Side-chain replacements in a nanobody against a CobQ/CobB/MinD/ParA domain protein

The target is a bacterial CobQ/CobB/MinD/ParA nucleotide binding domain-containing protein: MLILVGGEKGGSGKSCLAQNIAVHLKTSLNANILMVDCDPQRTTSDWIQARNEDESLPGINCIQLYGKIRKDLLSLEGGYDFVIVDCGGQDNLAMRAAMSVAKYVLIPLRPKRRDLKTLPHMEDMLSTCKMVNPKMVASFVITQCPALPSQVQRILDAKDVCRSFGLHVLDSVTFSRNIYDDSEESGRSVIEIEQDGKAAAEIAAIVDELFAIQQEDSHEFN

The starting binder is a 122-residue nanobody: QVQLQESGGGLVQAGGSLRLSCAKSGRTSGLNTMGWFRQAPGKEREFVAAIILGIGFTNYADSVKGRFTILRDKGMNTAYLQMNSLEPEDTAVYYCAAGSVSAITDPTYAFWGQGTQVTVSS

This is the structural model for those sequences.
């Protein structure tokens, strides 16, 4: 199964989200994971390399792919339980290729006008890719949310803007937390730093909610 | 409240088959994993099989691989356990459970059924 963690706006926490989802699936399901890093800056590749050098951590396979990657993704999918593609707007060909084969597309947005301004273009891209990949399930997630109760309305407003474009957005969010920065620097997931912590619960809830999005097709064997 | 309703247990001869059913109802938001556990007399409850309803990802105990199959319905509210080539050692009370993705093999499932007896005679 292929999961794209994508989006056009840098700084929304795309790679952090992809890394933490990968470890959550690896540890919770004992799943065979491949990460695909489409970012020329190698953020996820370097994180995984540091992780794999730590013998105390379960290893995760990672490769780099760029540009016209559709055929490569199809050939790789059969070898793993999950293929998690970490792809940004700087490689638009790779992101469209991943959308053309993905089961799930998860797009992080901060509750900021600069992030929300990307929604019209993202809606157009998702609608186009949905035509060639009807099984695709896409959702947005609001990330790096302010923790102050007085700022809850910004989070709700960001979700409402997503919905106003006819786009699905998760109820689950991530809050701005130092542990996410610590995770990005250490090769450890937030679940491995603090298993019962609030950040670990945020990642678990995002995965649970993403996998719960209803589809027309189901597998029933009577 | 969440309710789990099990059915399909009973008495079967060795080599026979049974199909267990478990339906979840009520406020089931966030309960995307359904699992089966069993407890034989004098033993601890052990994991049998689980499925993530939204994606169809399955996991099996080694003792049942190739003989048991976990399935789901279109509504994603029912899990089935198809048990083939049954052995006397499969005799147990079978419990349905529902939880999050992180619960798949962990006995910390949030909700449990009442149990259904499966008896395999030689």
């Amino acid at each position: 199964m292929l999961i794209l963690v994508g989006g056009e706006k840098g700084g929304s926490g795309k790679s952090c989200l992809a890394q933490n989802i990968a470890v959550h699936l690896k540890t919770s399901l004992n799943a065979n994971i491949l990460m695909v890093d489409c970012d020329p800056q190698r953020t996820t590749s370097d994180w995984i390399q540091a992780r794999n050098e730590d013998e105390s951590l379960p290893g995760i396979n990672c490769i780099q792919l760029y540009g016209k990657i559709r055929k490569d993704l199809l050939s790789l999918e059969g070898g793993y339980d999950f293929v998690i593609v970490d792809c940004g707007g700087q490689d638009n060909l790779a992101m469209r290729a991943a959308m053309s084969v993905a089961k799930y597309v998860l797009i992080p947005l901060r509750p900021k006008r600069r992030d929300l301004k990307t929604l019209p273009h993202m809606e157009d891209m998702l609608s186009t890719c949905k035509m060639v990949n009807p099984k695709m399930v896409a959702s947005f997630v609001i990330t790096q949310c302010p923790a102050l109760p007085s700022q809850v309305q910004r989070i709700l407003d960001a979700k409402d803007v997503c919905r106003s474009f006819g786009l699905h957005v998760l109820d689950s969010v991530t809050f701005s937390r130092n542990i996410y920065d610590d995770s990005e620097e250490s090769g450890r997931s937030v679940i491995e730093i603090e298993q019962d912590g609030k950040a670990a619960a945020e990642i678990a809830a995002i995965v649970d909610e993403l996998f719960a999005i209803q589809q027309e097709d189901s597998h029933e064997f009577n | 409240q969440v309710q789990l309703q099990e059915s399909g247990g009973g008495l079967v001869q060795a080599g026979g088959s049974l199909r267990l059913s478990c339906a979840k109802s009520g406020r089931t938001s966030g309960l995307n994993t359904m699992g089966w556990f069993r407890q034989a007399p004098g033993k601890e409850r052990e994991f049998v099989a689980a499925i993530i309803l939204g994606i169809g990802f399955t996991n099996y105990a080694d003792s049942v691989k190739g003989r048991f199959t976990i399935l789901r319905d279109k509504g994603m509210n029912t899990a089935y356990l198809q048990m083939n080539s049954l052995e006397p050692e499969d005799t147990a009370v079978y419990y349905c459970a529902a939880g999050s993705v992180s619960a798949i093999t962990d006995p910390t499932y949030a909700f449990w059924g009442q149990g259904t007896q499966v008896t395999v005679s030689s």

The site takes in two helical stretches of the target, H24 to L29 and V207 to A212, along with strand residues M1, F82 and Y104 and nearby loops. Numbering is sequential along each chain, with no antibody scheme. All structures and binding outcomes here are computed, not measured.

1. The opening round pairs V101G with S102A in CDR3. The starting design has no reliable pose, so the old contacts are unknown. In this variant, predicted recognition of the target is poorer. It also lacks a reliable pose, leaving no contacts to explain the drop.

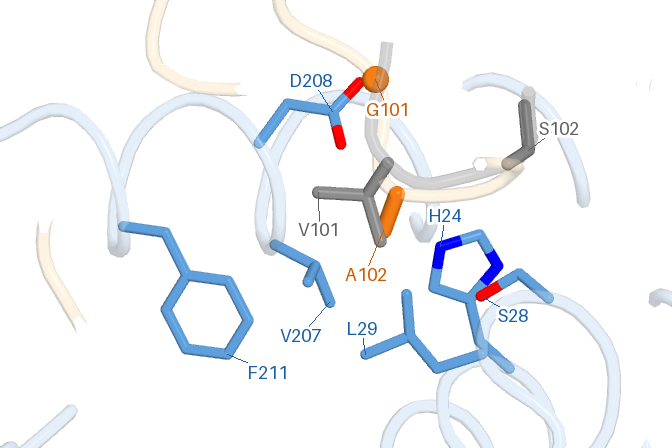
V101G and S102A near target H24, S28, L29, V207, D208 and F211, with old side chains gray, new ones orange and target residues blue. Throughout, dashed lines are the polar contacts of just the one model drawn; the description keeps to bonds found in a majority of the models.

2. G54V adds a branched side chain in CDR2, where the glycine's contacts are likewise unknown. The predicted affinity trails that of the running best, still the starting design. The model again cannot place the binder, so the cause stays open.

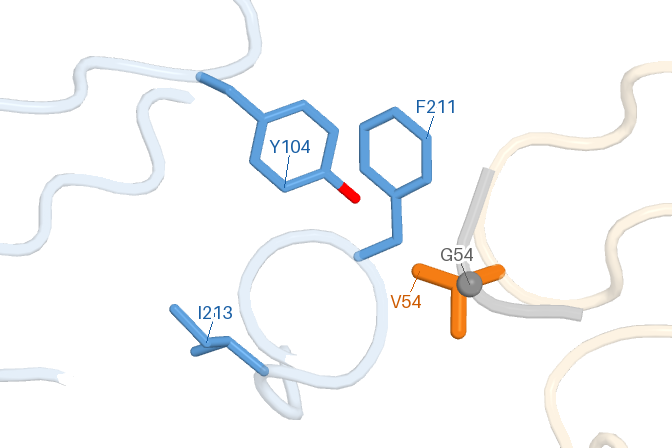
G54V with target Y104, F211 and I213.

3. N32I replaces a polar CDR1 residue that has no assignable contacts. As a result, predicted affinity is gained, and this becomes the running best. A defined pose emerges, with I32 against target D208, F211 and A212. A hydrophobic side chain probably suits the F211 and A212 surface better than an amide does.

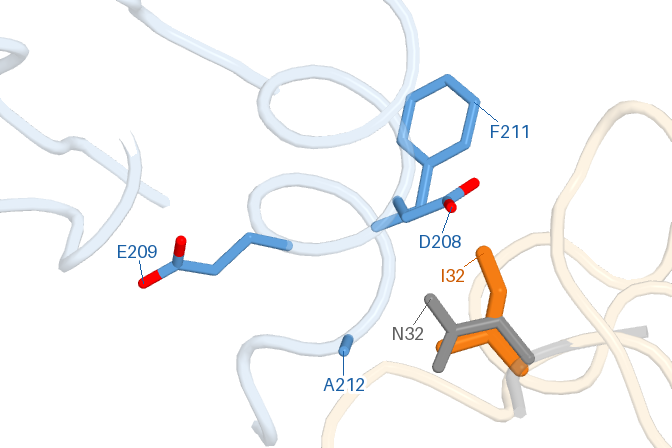
N32I with target D208, E209, F211 and A212.

4. The next replacement is I51Y in CDR2, where the isoleucine makes no consistent contact with the target. The modelled outcome is a large decline, and the defined pose disappears. This position usually faces the nanobody core, so tyrosine may disturb the support beneath CDR2.

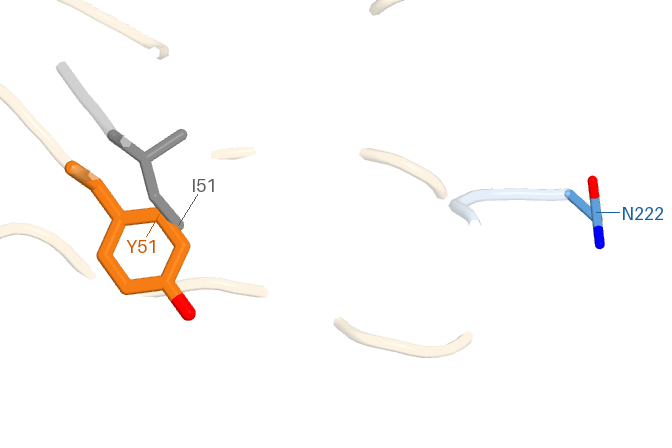
I51Y with target N222.

5. S100A removes the hydroxyl from a CDR3 serine that only grazes target D208. Predicted recognition is essentially intact, and the running best keeps its serine. Alanine grazes D208 too, suggesting that the hydroxyl adds little in this design.

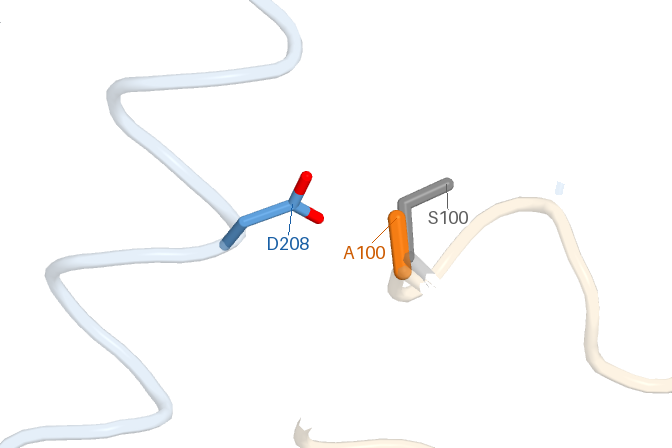
S100A with target D208.

6. T105Y replaces a CDR3 threonine that hydrogen bonds to the backbone of target S28 and rests on L29. The computed affinity exceeds that of the running best, so Y105 is carried forward. Tyrosine gives up the hydrogen bond but covers target L29 and N30, and the broader packing may outweigh that loss.

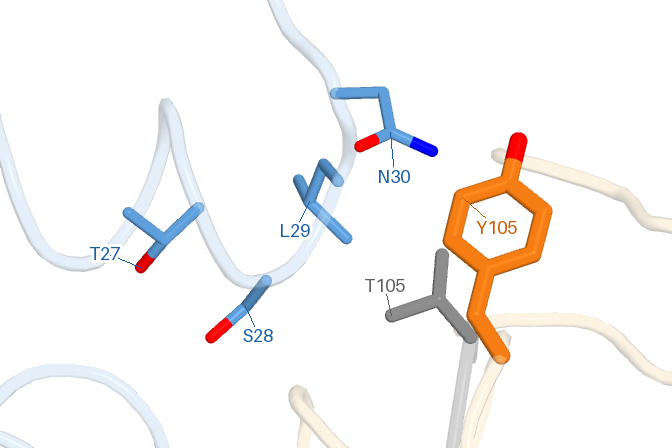
T105Y with target T27, S28, L29 and N30.

7. S100H puts a ring where serine lightly meets target D208. As a result, much of the predicted affinity is lost. No reliable pose remains, perhaps because histidine is too bulky for this part of CDR3.

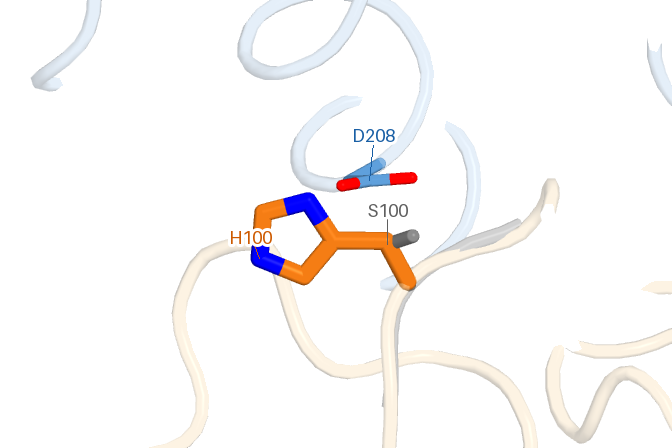
S100H laid onto the earlier design's pose, beside target D208.

8. Two replacements come together in CDR3, I104F and Y105S. Both old residues touch target L29, and Y105 also reaches N30. The predicted outcome is an improvement, and both are kept. Binder F104 stays on L29, while S105 hydrogen bonds to the backbone of target S28 through its own backbone and its side chain. Binder V101 also gains contact with target V207. An aromatic ring beside a small polar residue may seat the loop better, though this round cannot divide the credit.

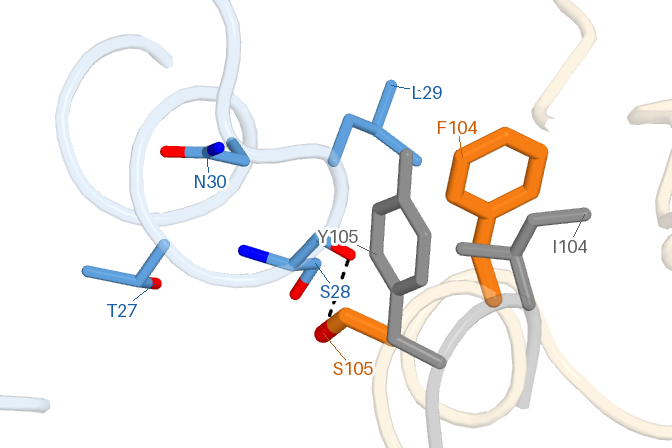
I104F and Y105S with target T27, S28, L29 and N30.

9. I32V shortens the CDR1 side chain lying against target D208, F211 and A212. Modelled recognition is about the same, and I32 stays. Valine retains only the A212 contact, so a smaller hydrophobic residue appears to be enough here.

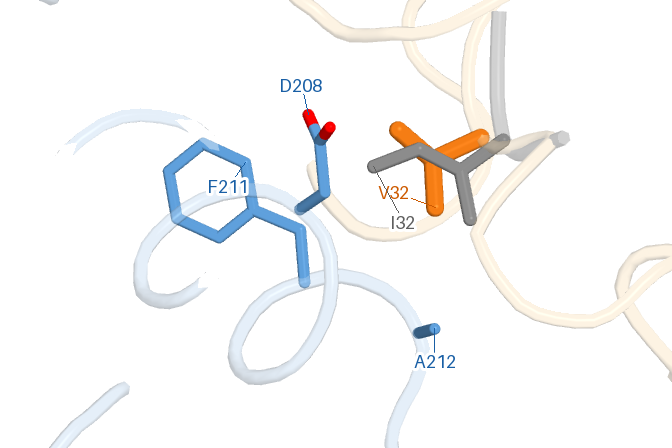
I32V with target D208, F211 and A212.

10. G54Q replaces the CDR2 glycine, whose backbone now hydrogen bonds to target Y104. The predicted affinity falls far behind that of the running best. Glutamine loses the bond and only brushes target Y104, F211 and A212. Binder L31 moves onto D208, F211 and A212, while I32 loses the latter two and I55 leaves target F82. Glycine probably permits a close approach or backbone shape that a side chain disrupts.

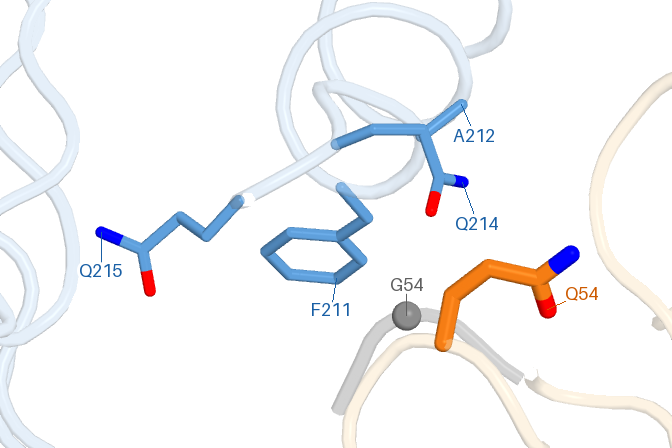
G54Q with target F211, A212, Q214 and Q215.

11. This round combines S100A, at the light contact with target D208, and S105Y, at the serine bonded to target S28. Predicted affinity is neither clearly gained nor lost, so both serines remain. Y105 trades the hydrogen bonds for packing on target L29 and N30, and binder V101 loses V207. With F104 present, the two ways of meeting this patch may be comparable, although S100A clouds the comparison.

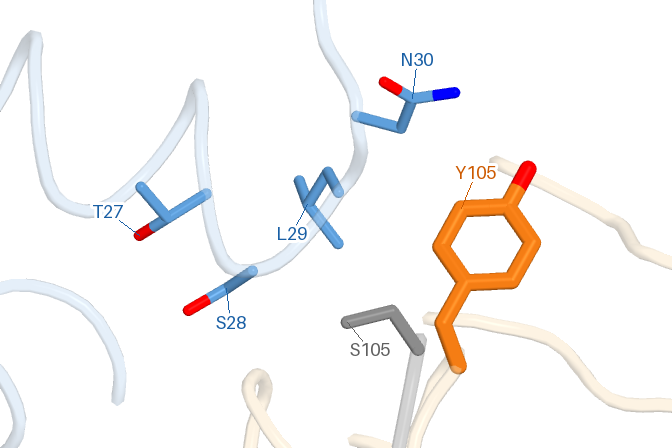
S105Y with target T27, S28, L29 and N30.

12. The binder receives I55F and S100T. I55 in CDR2 nestles among target M1, F82, Y104 and F211, while S100 skims D208. The computed outcome is a steep decline, with no dependable pose. Phenylalanine could overfill the hydrophobic pocket or threonine could crowd CDR3, but neither is tested alone.

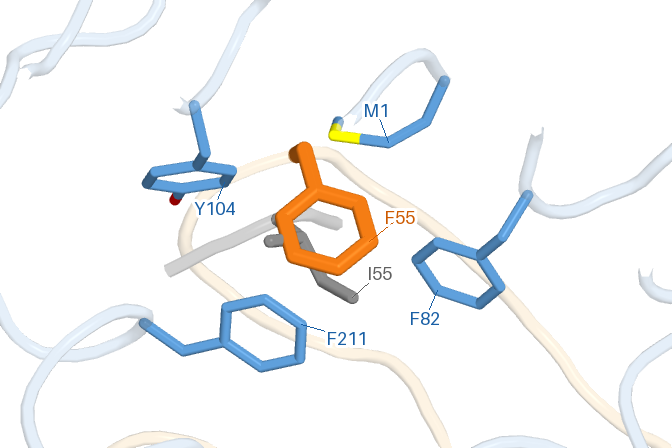
I55F with target M1, F82, Y104 and F211.

13. S100A is tried alone again, now in the design carrying F104 and S105, where the serine still grazes target D208. Predicted recognition is far poorer. Alanine keeps that faint contact, and binder S102 gains hydrogen bonds to D208. However, binder I32, M76 and V101 lose target F211, Q214 and L29, respectively. The contrast with round 5 suggests that the effect depends on the surrounding sequence.

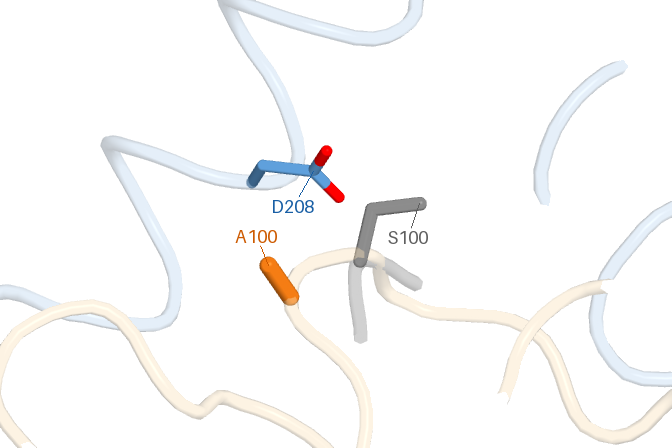
S100A with target D208.

14. S102T adds a methyl group to a CDR3 serine that scarcely reaches target H24 and S28. The expected affinity trails that of the running best by a wide margin. The pose shifts, with T102 hydrogen bonding to target S28 and D208 and pressing against L29, V207 and F211. The same I32, M76 and V101 contacts disappear as in round 13, so the local gains seem to come at the expense of the overall fit.

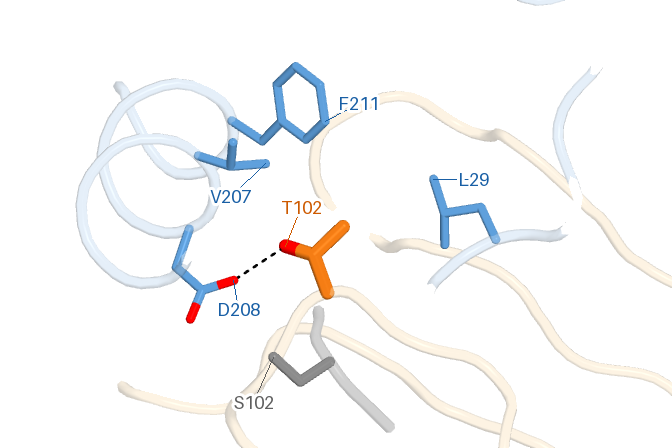
S102T with target L29, V207, D208 and F211, the old binder laid onto the new pose.

15. I55M, in the pocket of target M1, F82, Y104 and F211, is paired with S102T, at the serine near target H24 and S28. As a result, a great deal of predicted affinity is lost. Methionine keeps all of isoleucine's partners, but the pose shifts and the contact changes of round 14 recur. That points to T102 as the likely cause and says little about M55 alone.

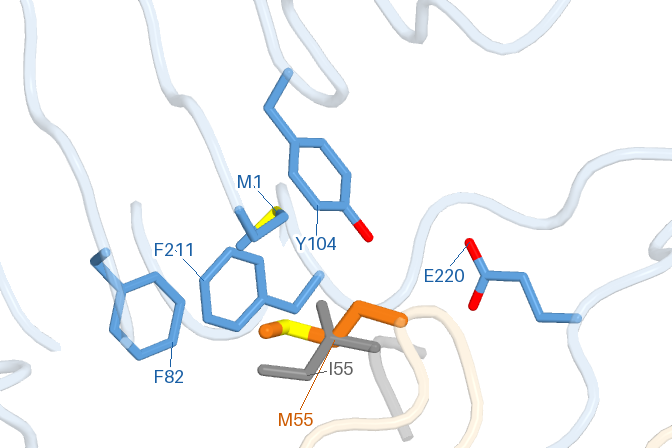
I55M with target M1, F82, Y104, F211 and E220.

16. I32V and S100A are made together, where I32 touches target D208, F211 and A212 and S100 brushes D208. The modelled outcome is no appreciable change, and the running best stands. V32 touches only A212, and A100 still brushes D208. These contacts do not explain why alanine is tolerated here but costly in round 13.

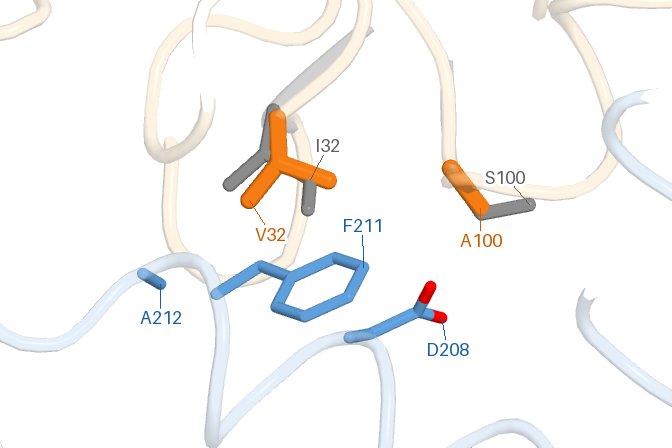
I32V and S100A with target D208, F211 and A212.

The best design overall comes from round 8. It differs from the start by N32I, I104F and T105S, has a confidently modelled interface and is predicted to bind far better: QVQLQESGGGLVQAGGSLRLSCAKSGRTSGLITMGWFRQAPGKEREFVAAIILGIGFTNYADSVKGRFTILRDKGMNTAYLQMNSLEPEDTAVYYCAAGSVSAFSDPTYAFWGQGTQVTVSS

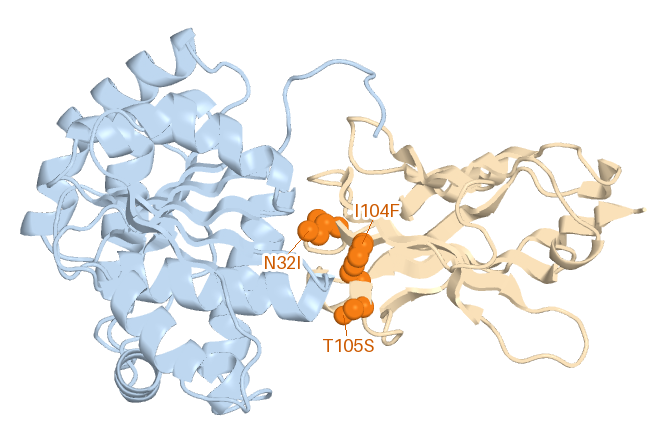
The whole final complex, with the target pale blue, the binder pale orange and side chains that differ from the start as orange spheres.

The predictions favor hydrophobic coverage from all three CDRs, supported by backbone hydrogen bonds. In CDR1, that means isoleucine or valine at 32, against the target helix around A212. In CDR2, it means glycine at 54 bonding to target Y104, and isoleucine at 55 among target M1, F82, Y104 and F211. Binder I52 and F57 cover target L29, with F57 also reaching D81 and F82. From the framework, K74 meets target E220, and M76 meets A212 and Q214.

In CDR3, the favored arrangement has V101 against target L29, V207 and D208, with a backbone hydrogen bond to D208. Phenylalanine at binder 104 rests on target L29, and serine at 105 bonds to target S28, with tyrosine a plausible alternative.

The predictions argue against tyrosine at binder 51, valine or glutamine at 54, and threonine at 102, even though that threonine adds contacts of its own. Serine is the safest choice at 100, where histidine fares badly and alanine is tolerated only in some backgrounds.